The starting design is a 63-residue minibinder that lays two helices against its target, a DUF5615 domain-containing protein from a Poribacteria bacterium. All structures and binding effects described here are computed predictions; none was measured.

Target sequence: MNKYQIRFLLDENTSHVIRDGLKRRQPEVEVRVIGSEGVPPISTKDEEILKFLEREGYILVSSNRSTMPIHLQAHLKKGRHIPGILLLRPRVSYQQIIDTLELICLASVPEDFRDQITYIPY

Starting design: QRLKKLLSEKEKKRIRRTIEEHLKNAGPKELPRIERMKKNFKKLVKEMEEEEEEEEEEEEEEQ

Predicted structure:
Amino acid sequence: MNKYQIRFLLDENTSHVIRDGLKRRQPEVEVRVIGSEGVPPISTKDEEILKFLEREGYILVSSNRSTMPIHLQAHLKKGRHIPGILLLRPRVSYQQIIDTLELICLASVPEDFRDQITYIPY
Amino acid sequence: QRLKKLLSEKEKKRIRRTIEEHLKNAGPKELPRIERMKKNFKKLVKEMEEEEEEEEEEEEEEQ
């Protein structure tokens, strides 16, 4: 199982505590944050973020539960695809989120999440 | 190549606990994926332990 093929992109509203906690546990996992070098800048529209995910092969981790499902639907309707979106459930601890991301990167394959929204933690 | 970092016993225990919490809390739609993750993780740990045993045997033979 190739656990190092899962790559996460966190939106700017997701705490860097989650990125740092995950990297400390699994240093080889790629975790990027919107606004850093080589990824979309802060304020990039959701539609353009989805195109970036498709082009560069990232699973998005986001708290944007209100509009991201609508934008994904439109993206798929155009015949486009994504590696996946993980939406954060409300009122969950950073620890629970980090635990779930660690499990996903060790025990899943990217195809498990293709073209769908998954709410985490489970 | 066997040079990748192995999971410590503390890390294995943490991840097993995460799996059990998810199995306890997940709805019916998520359960199949979590069960698959459980199976995948057991396989990963078994493979790591087998590589560790082979490495120890090779070091003893180099004497």
């Amino acid at each position: 199982m190739n656990k190092y093929q899962i790559r996460f992109l966190l939106d700017e509203n997701t705490s860097h505590v989650i990125r740092d906690g995950l990297k400390r546990r699994q240093p080889e996992v790629e975790v990027r944050v919107i606004g850093s070098e080589g990824v979309p800048p802060i304020s990039t529209k959701d539609e353009e973020i989805l195109k970036f995910l498709e082009r560069e092969g990232y699973i998005l981790v986001s708290s944007n539960r209100s509009t991201m499902p609508i934008h994904l639907q439109a993206h798929l309707k155009k015949g486009r695809h994504i590696p996946g979106i993980l939406l954060l459930r409300p009122r969950v601890s950073y620890q629970q989120i980090i635990d779930t991301l660690e499990l996903i990167c060790l025990a899943s394959v990217p195809e498990d999440f293709r073209d769908q929204i998954t709410y985490i933690p489970y | 190549q066997r040079l990748k970092k192995l999971l410590s016993e503390k890390e294995k225990k943490r991840i097993r606990r995460t799996i059990e919490e998810h199995l306890k809390n997940a709805g019916p739609k998520e359960l199949p994926r979590i069960e698959r993750m459980k199976k995948n993780f057991k396989k990963l740990v078994k493979e790591m332990e087998e590589e560790e045993e082979e490495e120890e045997e090779e070091e003893e033979e180099e004497q």

On the binder's first helix, Ile15, Thr18 and Ile19 cover a target helix around Leu103 and Leu106. Binder Arg14 forms a salt bridge with target Glu102, and binder His22 hydrogen-bonds to target Thr100. On the second helix, Met37 and Asn40 meet target Ala107, Arg36 pairs with target Asp112, and Arg33 reaches toward the target's last residue, Tyr122.

Each mutant is compared with the parent sequence, meaning the best design up to that point. Substitutions always refer to the binder.

## Mutant 1: E30S and N40G

Relative to the parent sequence, E30S with N40G is predicted to disfavor complex formation. On the second helix, Ser30 rests against target Tyr122 as Glu30 did. Gly40, however, gives up the asparagine's packing on target Ala107 and its hydrogen bond to that residue's backbone. Glycine also tends to destabilize helices, so N40G is the likelier cause, although the pair is not separated.

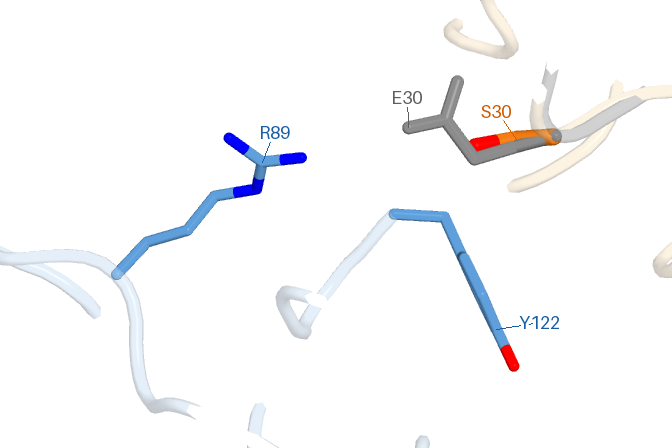
E30S is shown with target Arg89 and Tyr122, with the old side chain in gray, the new one in orange and target residues in blue. Only one of the repeated predictions is pictured each time, with dashes for its possible hydrogen bonds; the discussion ignores those that don't recur across predictions.

## Mutant 2: A26S

The modelled grip of the A26S mutant on the target loosens. Position 26 lies in the loop between the helices, where alanine and serine alike only graze target Tyr122. Binder Arg33 trades its hydrogen bond to that tyrosine for packing, but the contacts offer no clear explanation.

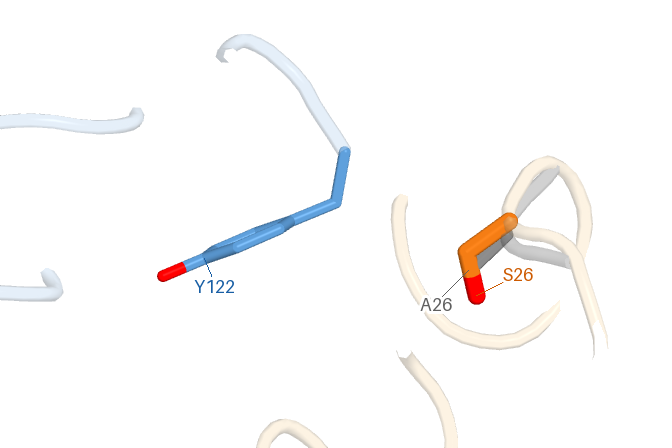
A26S is shown beside target Tyr122.

## Mutant 3: R33Y

With R33Y, the binder is expected to hold the target more loosely. Arg33 packs against target Phe113 and hydrogen-bonds to target Gln116, Thr118, Tyr122 and the backbone of Asp112. Tyr33 keeps only the bond to Gln116. A rigid, neutral ring probably cannot serve this polar site as a flexible, charged arginine does.

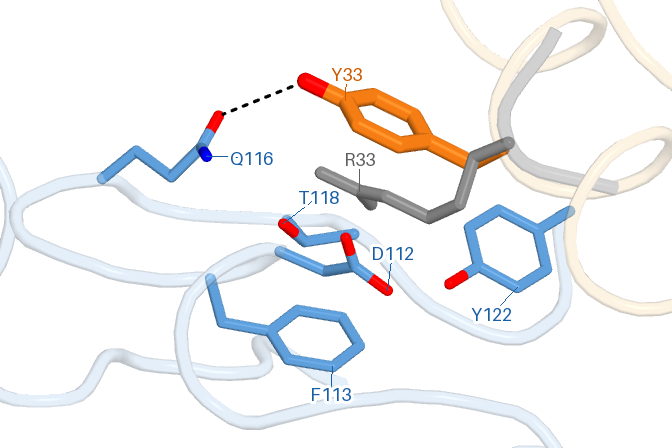
R33Y is shown with target Asp112, Phe113, Gln116, Thr118 and Tyr122.

## Mutant 4: E21I and N25Y

Together, E21I and N25Y are predicted to favor complex formation. Near the end of the first helix, Ile21 removes a negative charge that lay close to target Asp99, and both new side chains pack against target Tyr122. Binder His22 now packs on target Thr100 and bonds to the Tyr122 backbone, while binder Arg33 loses hydrogen bonds. Less repulsion and better burial of the target tyrosine plausibly outweigh that loss. This mutant becomes the parent sequence.

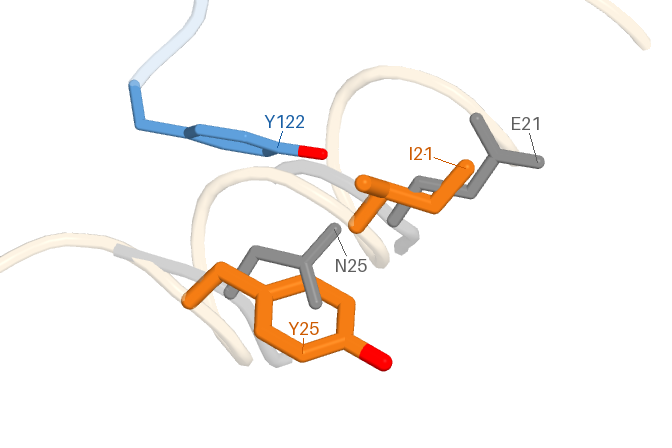
N25Y and E21I are shown around target Tyr122.

## Mutant 5: E30L and L44V

The computed grip of the E30L, L44V mutant loosens sharply. Leu30 makes fuller contact with target Tyr122 than the glutamate did, but binder Ile21 and Tyr25 come away from that ring, suggesting that the leucine displaces them. Farther along the second helix, Val44 only brushes target Leu106, as Leu44 did. Either substitution could contribute.

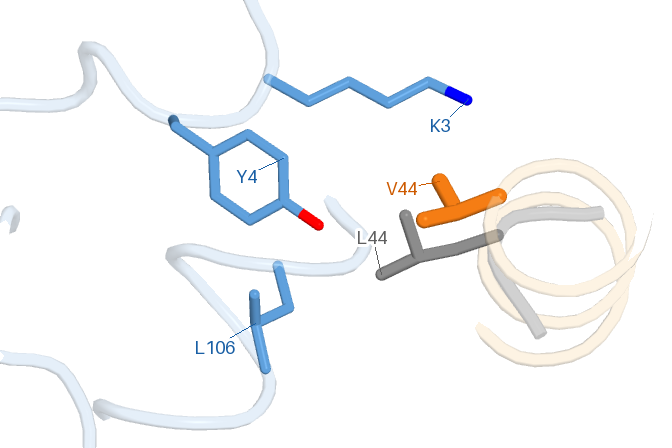
L44V is shown with target Lys3, Tyr4 and Leu106.

## Mutant 6: K5I and H22N

Carrying K5I and H22N, the binder is predicted to bind much more loosely. In the N-terminal loop, Ile5 finds target Leu106, where Lys5 only skimmed target Lys3. Asn22 still touches target Tyr122 but loses the histidine's bond to its backbone and the packing on target Thr100. Binder Ile21 and Tyr25 also leave the tyrosine, so His22 may organize this cluster.

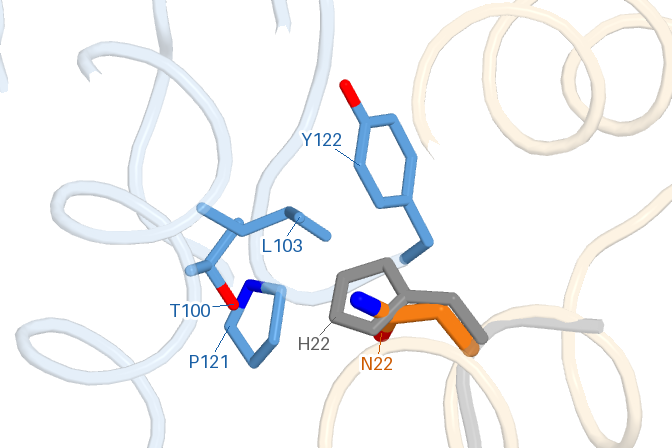
H22N is shown with target Thr100, Leu103, Pro121 and Tyr122.

## Mutant 7: Y25N and M37Q

In the prediction, Y25N with M37Q leaves complex formation about unchanged. Asn25 largely gives up target Tyr122, and binder Ile21 loses it too. On the second helix, Gln37 keeps the methionine's packing on target Leu103 and Ala107, drops Ile104, and adds hydrogen bonds to target Ser108 and Tyr122. Gains and losses may cancel. The parent sequence is retained.

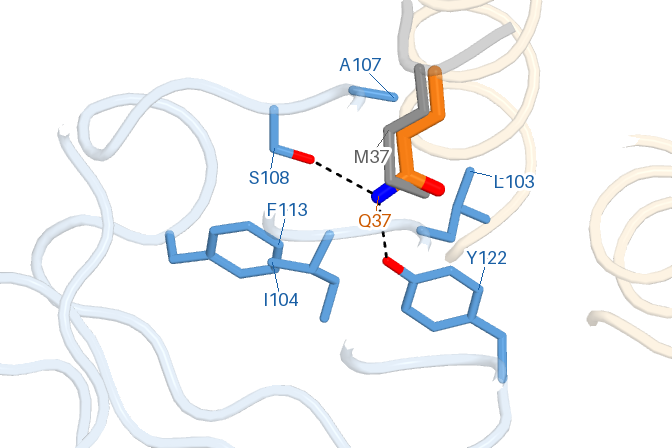
M37Q is shown with target Leu103, Ile104, Ala107, Ser108, Phe113 and Tyr122.

## Mutant 8: Y25N

With Y25N alone, the predicted grip loosens greatly. The aromatic contact with target Tyr122 disappears, along with the packing of binder Ile21 and the hydrogen bond from binder His22 to that residue. Tyr25 therefore appears to support its neighbors. Because the previous mutant differs only by M37Q, the glutamine evidently compensates when position 25 is asparagine.

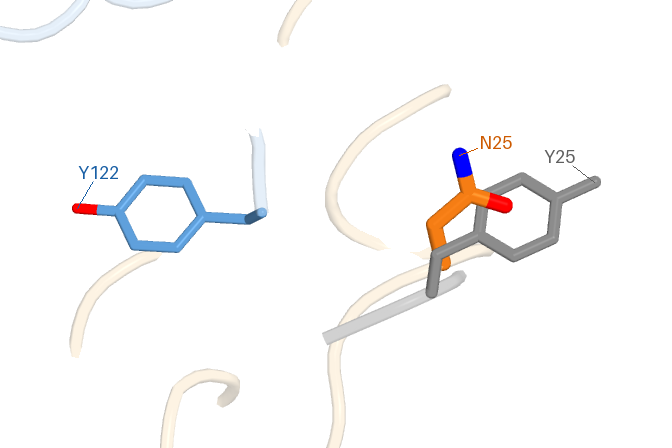
Y25N is shown beside target Tyr122.

## Mutant 9: R33M

The R33M mutant is expected to bind far more loosely than the parent sequence. Met33 preserves the packing on target Phe113 and adds Tyr122, which binder Ile34 gains and binder Ile21 loses. Extra packing is thus not enough. Methionine, like tyrosine before it, removes a positive charge near target Asp112, which may explain both results.

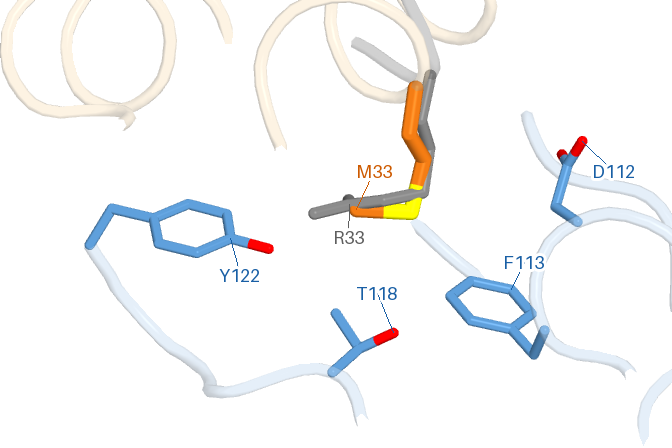
R33M is shown with target Asp112, Phe113, Thr118 and Tyr122.

## Mutant 10: E30P and R36E

The combination of E30P and R36E is predicted to strongly disfavor complex formation. No reliable pose emerges, so the new contacts are unknown. Glu36 would replace the salt bridge to target Asp112 with a repulsion, and proline could disturb the start of the second helix, where Glu30 lay only lightly against the target.

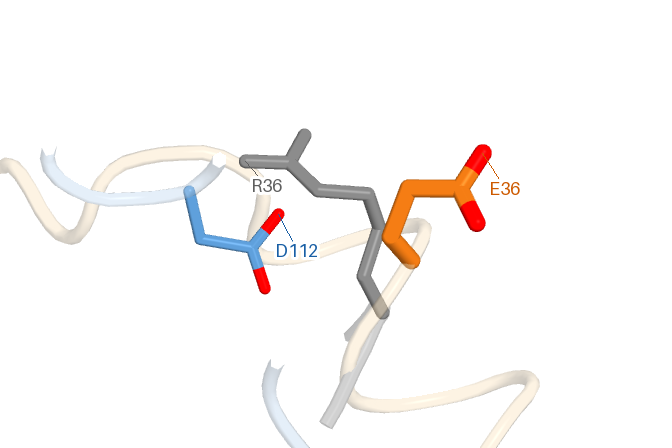
R36E is shown with target Asp112.

## Mutant 11: E11K and F41N

The computed grip of the E11K, F41N mutant weakens severely. Its placement is also too uncertain to interpret. In the parent sequence, Glu11 on the first helix grazes target Arg25, and Phe41 on the second grazes target Ala107. Lysine might repel that arginine, and losing phenylalanine might weaken the packing between the binder's own helices.

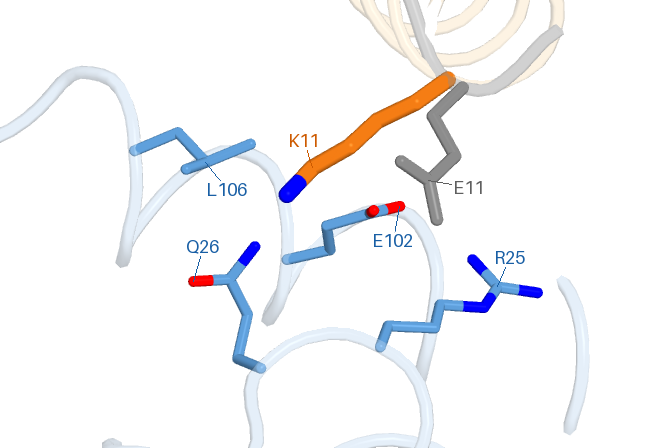
E11K is shown with target Arg25, Gln26, Glu102 and Leu106.

## Mutant 12: I15V and E30D

With I15V and E30D, the binder is predicted to bind more tightly. Both side chains shorten without changing character. On the first helix, Val15 keeps target Glu102 but releases Leu106, while Asp30 stays at the fringe of target Tyr122. Binder Arg33 gains a hydrogen bond to the Tyr122 backbone. These small changes hardly explain the gain, and neither substitution can be credited alone. Both enter the parent sequence.

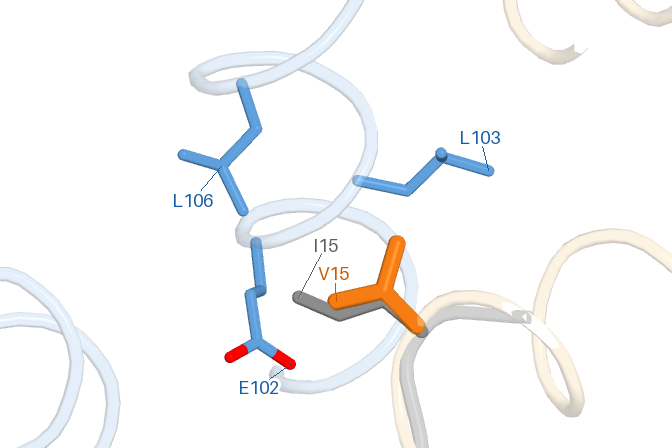
I15V is shown with target Glu102, Leu103 and Leu106.

## Mutant 13: K4I

Relative to the parent sequence, K4I is computed to favor complex formation. Lys4, in the N-terminal loop, has no stable partner. Ile4 packs against target Asn2, Lys3, Tyr4 and Leu106, and its backbone hydrogen-bonds to that of Asn2. Binder Arg2 likewise pairs with the backbone of target Tyr4. The branched, nonpolar side chain seems to anchor a loose end in a strand-like arrangement, extending the interface. K4I is carried forward.

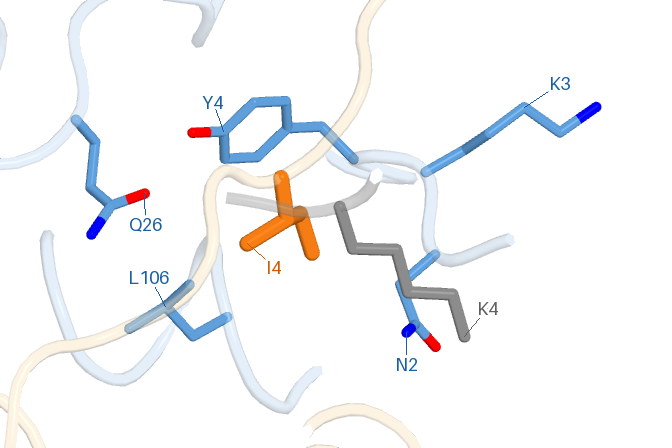
K4I is shown with target Asn2, Lys3, Tyr4, Gln26 and Leu106, with the old binder laid onto the new pose.

## Mutant 14: K5I and H22F

The modelled grip of the K5I, H22F mutant loosens markedly. Ile5 moves from the lysine's place on target Pro27 to target Tyr4 and Leu106, and the N-terminal backbone pairing is lost, perhaps through competition with binder Ile4. Phe22 adds packing on target Leu103 but, like Asn22, makes no bond to the Tyr122 backbone. Since K5I accompanies both replacements of His22, their effects remain entangled.

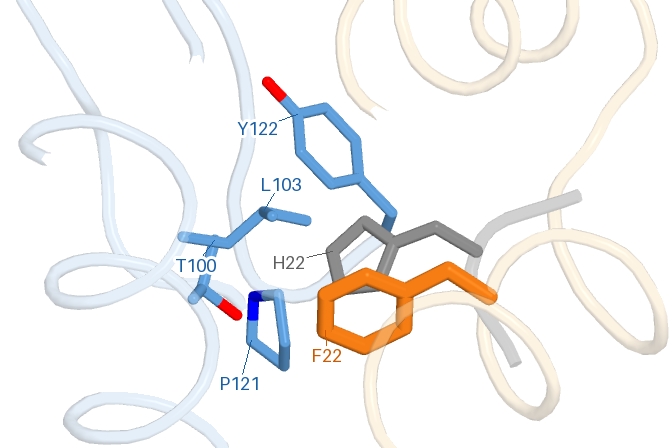
H22F is shown with target Thr100, Leu103, Pro121 and Tyr122.

## Mutant 15: R36L

The R36L mutant is expected to bind much more loosely. Leucine scarcely reaches target Asp112 and cannot form the arginine's salt bridge. A new bridge from binder Asp30 to target Arg89 does not make up the difference, and the distant N-terminal pairing is lost as well. Together with the mutant containing R36E, this suggests that position 36 needs a positive charge.

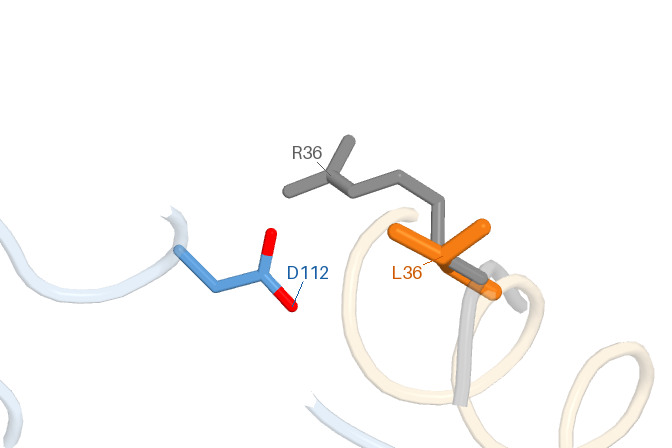
R36L is shown with target Asp112.

## Mutant 16: K5T and I21K

The pair K5T and I21K is predicted to disfavor complex formation. Lys21 still packs against target Tyr122. Thr5 leaves target Pro27 and only brushes Glu28, and the N-terminal backbone bonds again disappear. Lys5 may help position this segment, although I21K could share the cost.

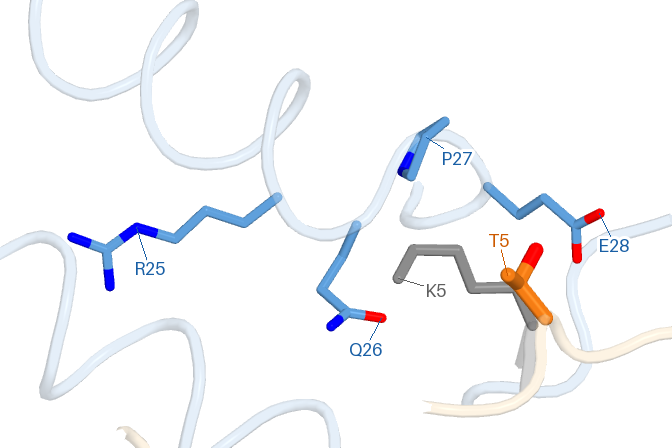
K5T is shown with target Arg25, Gln26, Pro27 and Glu28.

## What the predictions favor

The best design overall is mutant 13, which carries K4I, I15V, E21I, N25Y and E30D. It is predicted to bind far better than the starting design, with a confidently modelled interface.

Final design: QRLIKLLSEKEKKRVRRTIEIHLKYAGPKDLPRIERMKKNFKKLVKEMEEEEEEEEEEEEEEQ

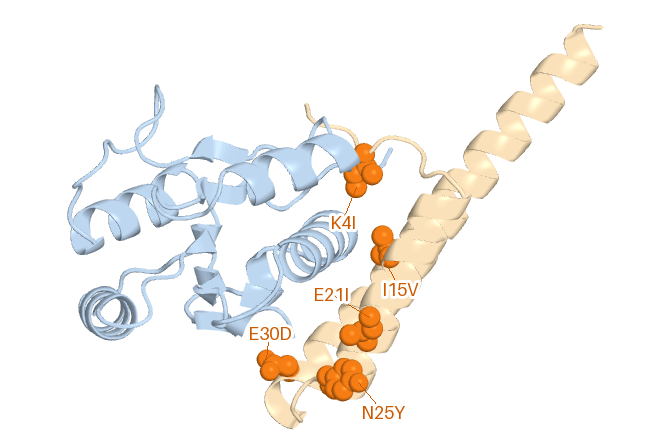
The final complex is shown with the target in pale blue, the binder in pale orange and the side chains that differ from the start as orange spheres.

The predictions favor a binder that encloses target Tyr122, with an aromatic side chain at position 25, isoleucine at 21 and His22 bonding to the target backbone. Arginines at 33 and 36 suit the region around target Asp112. Binder Val15, Thr18, Ile19 and Met37 cover the target helix, flanked by polar contacts from Arg14 and Asn40; glutamine can also serve at 37, at least alongside Asn25. At the N-terminus, a branched nonpolar residue at position 4, next to Lys5, supports backbone pairing with the target's first residues.

The clearest changes to avoid are removing either arginine near target Asp112, replacing binder Tyr25 with asparagine without compensation, and putting serine at 26. Mutants that alter positions 5, 22, 40 or 41 are also disfavored, though only tested with a second substitution. Added nonpolar contact appears to help when it preserves the surrounding hydrogen bonds and charge pairs that matter most, and tends to fail when it displaces them.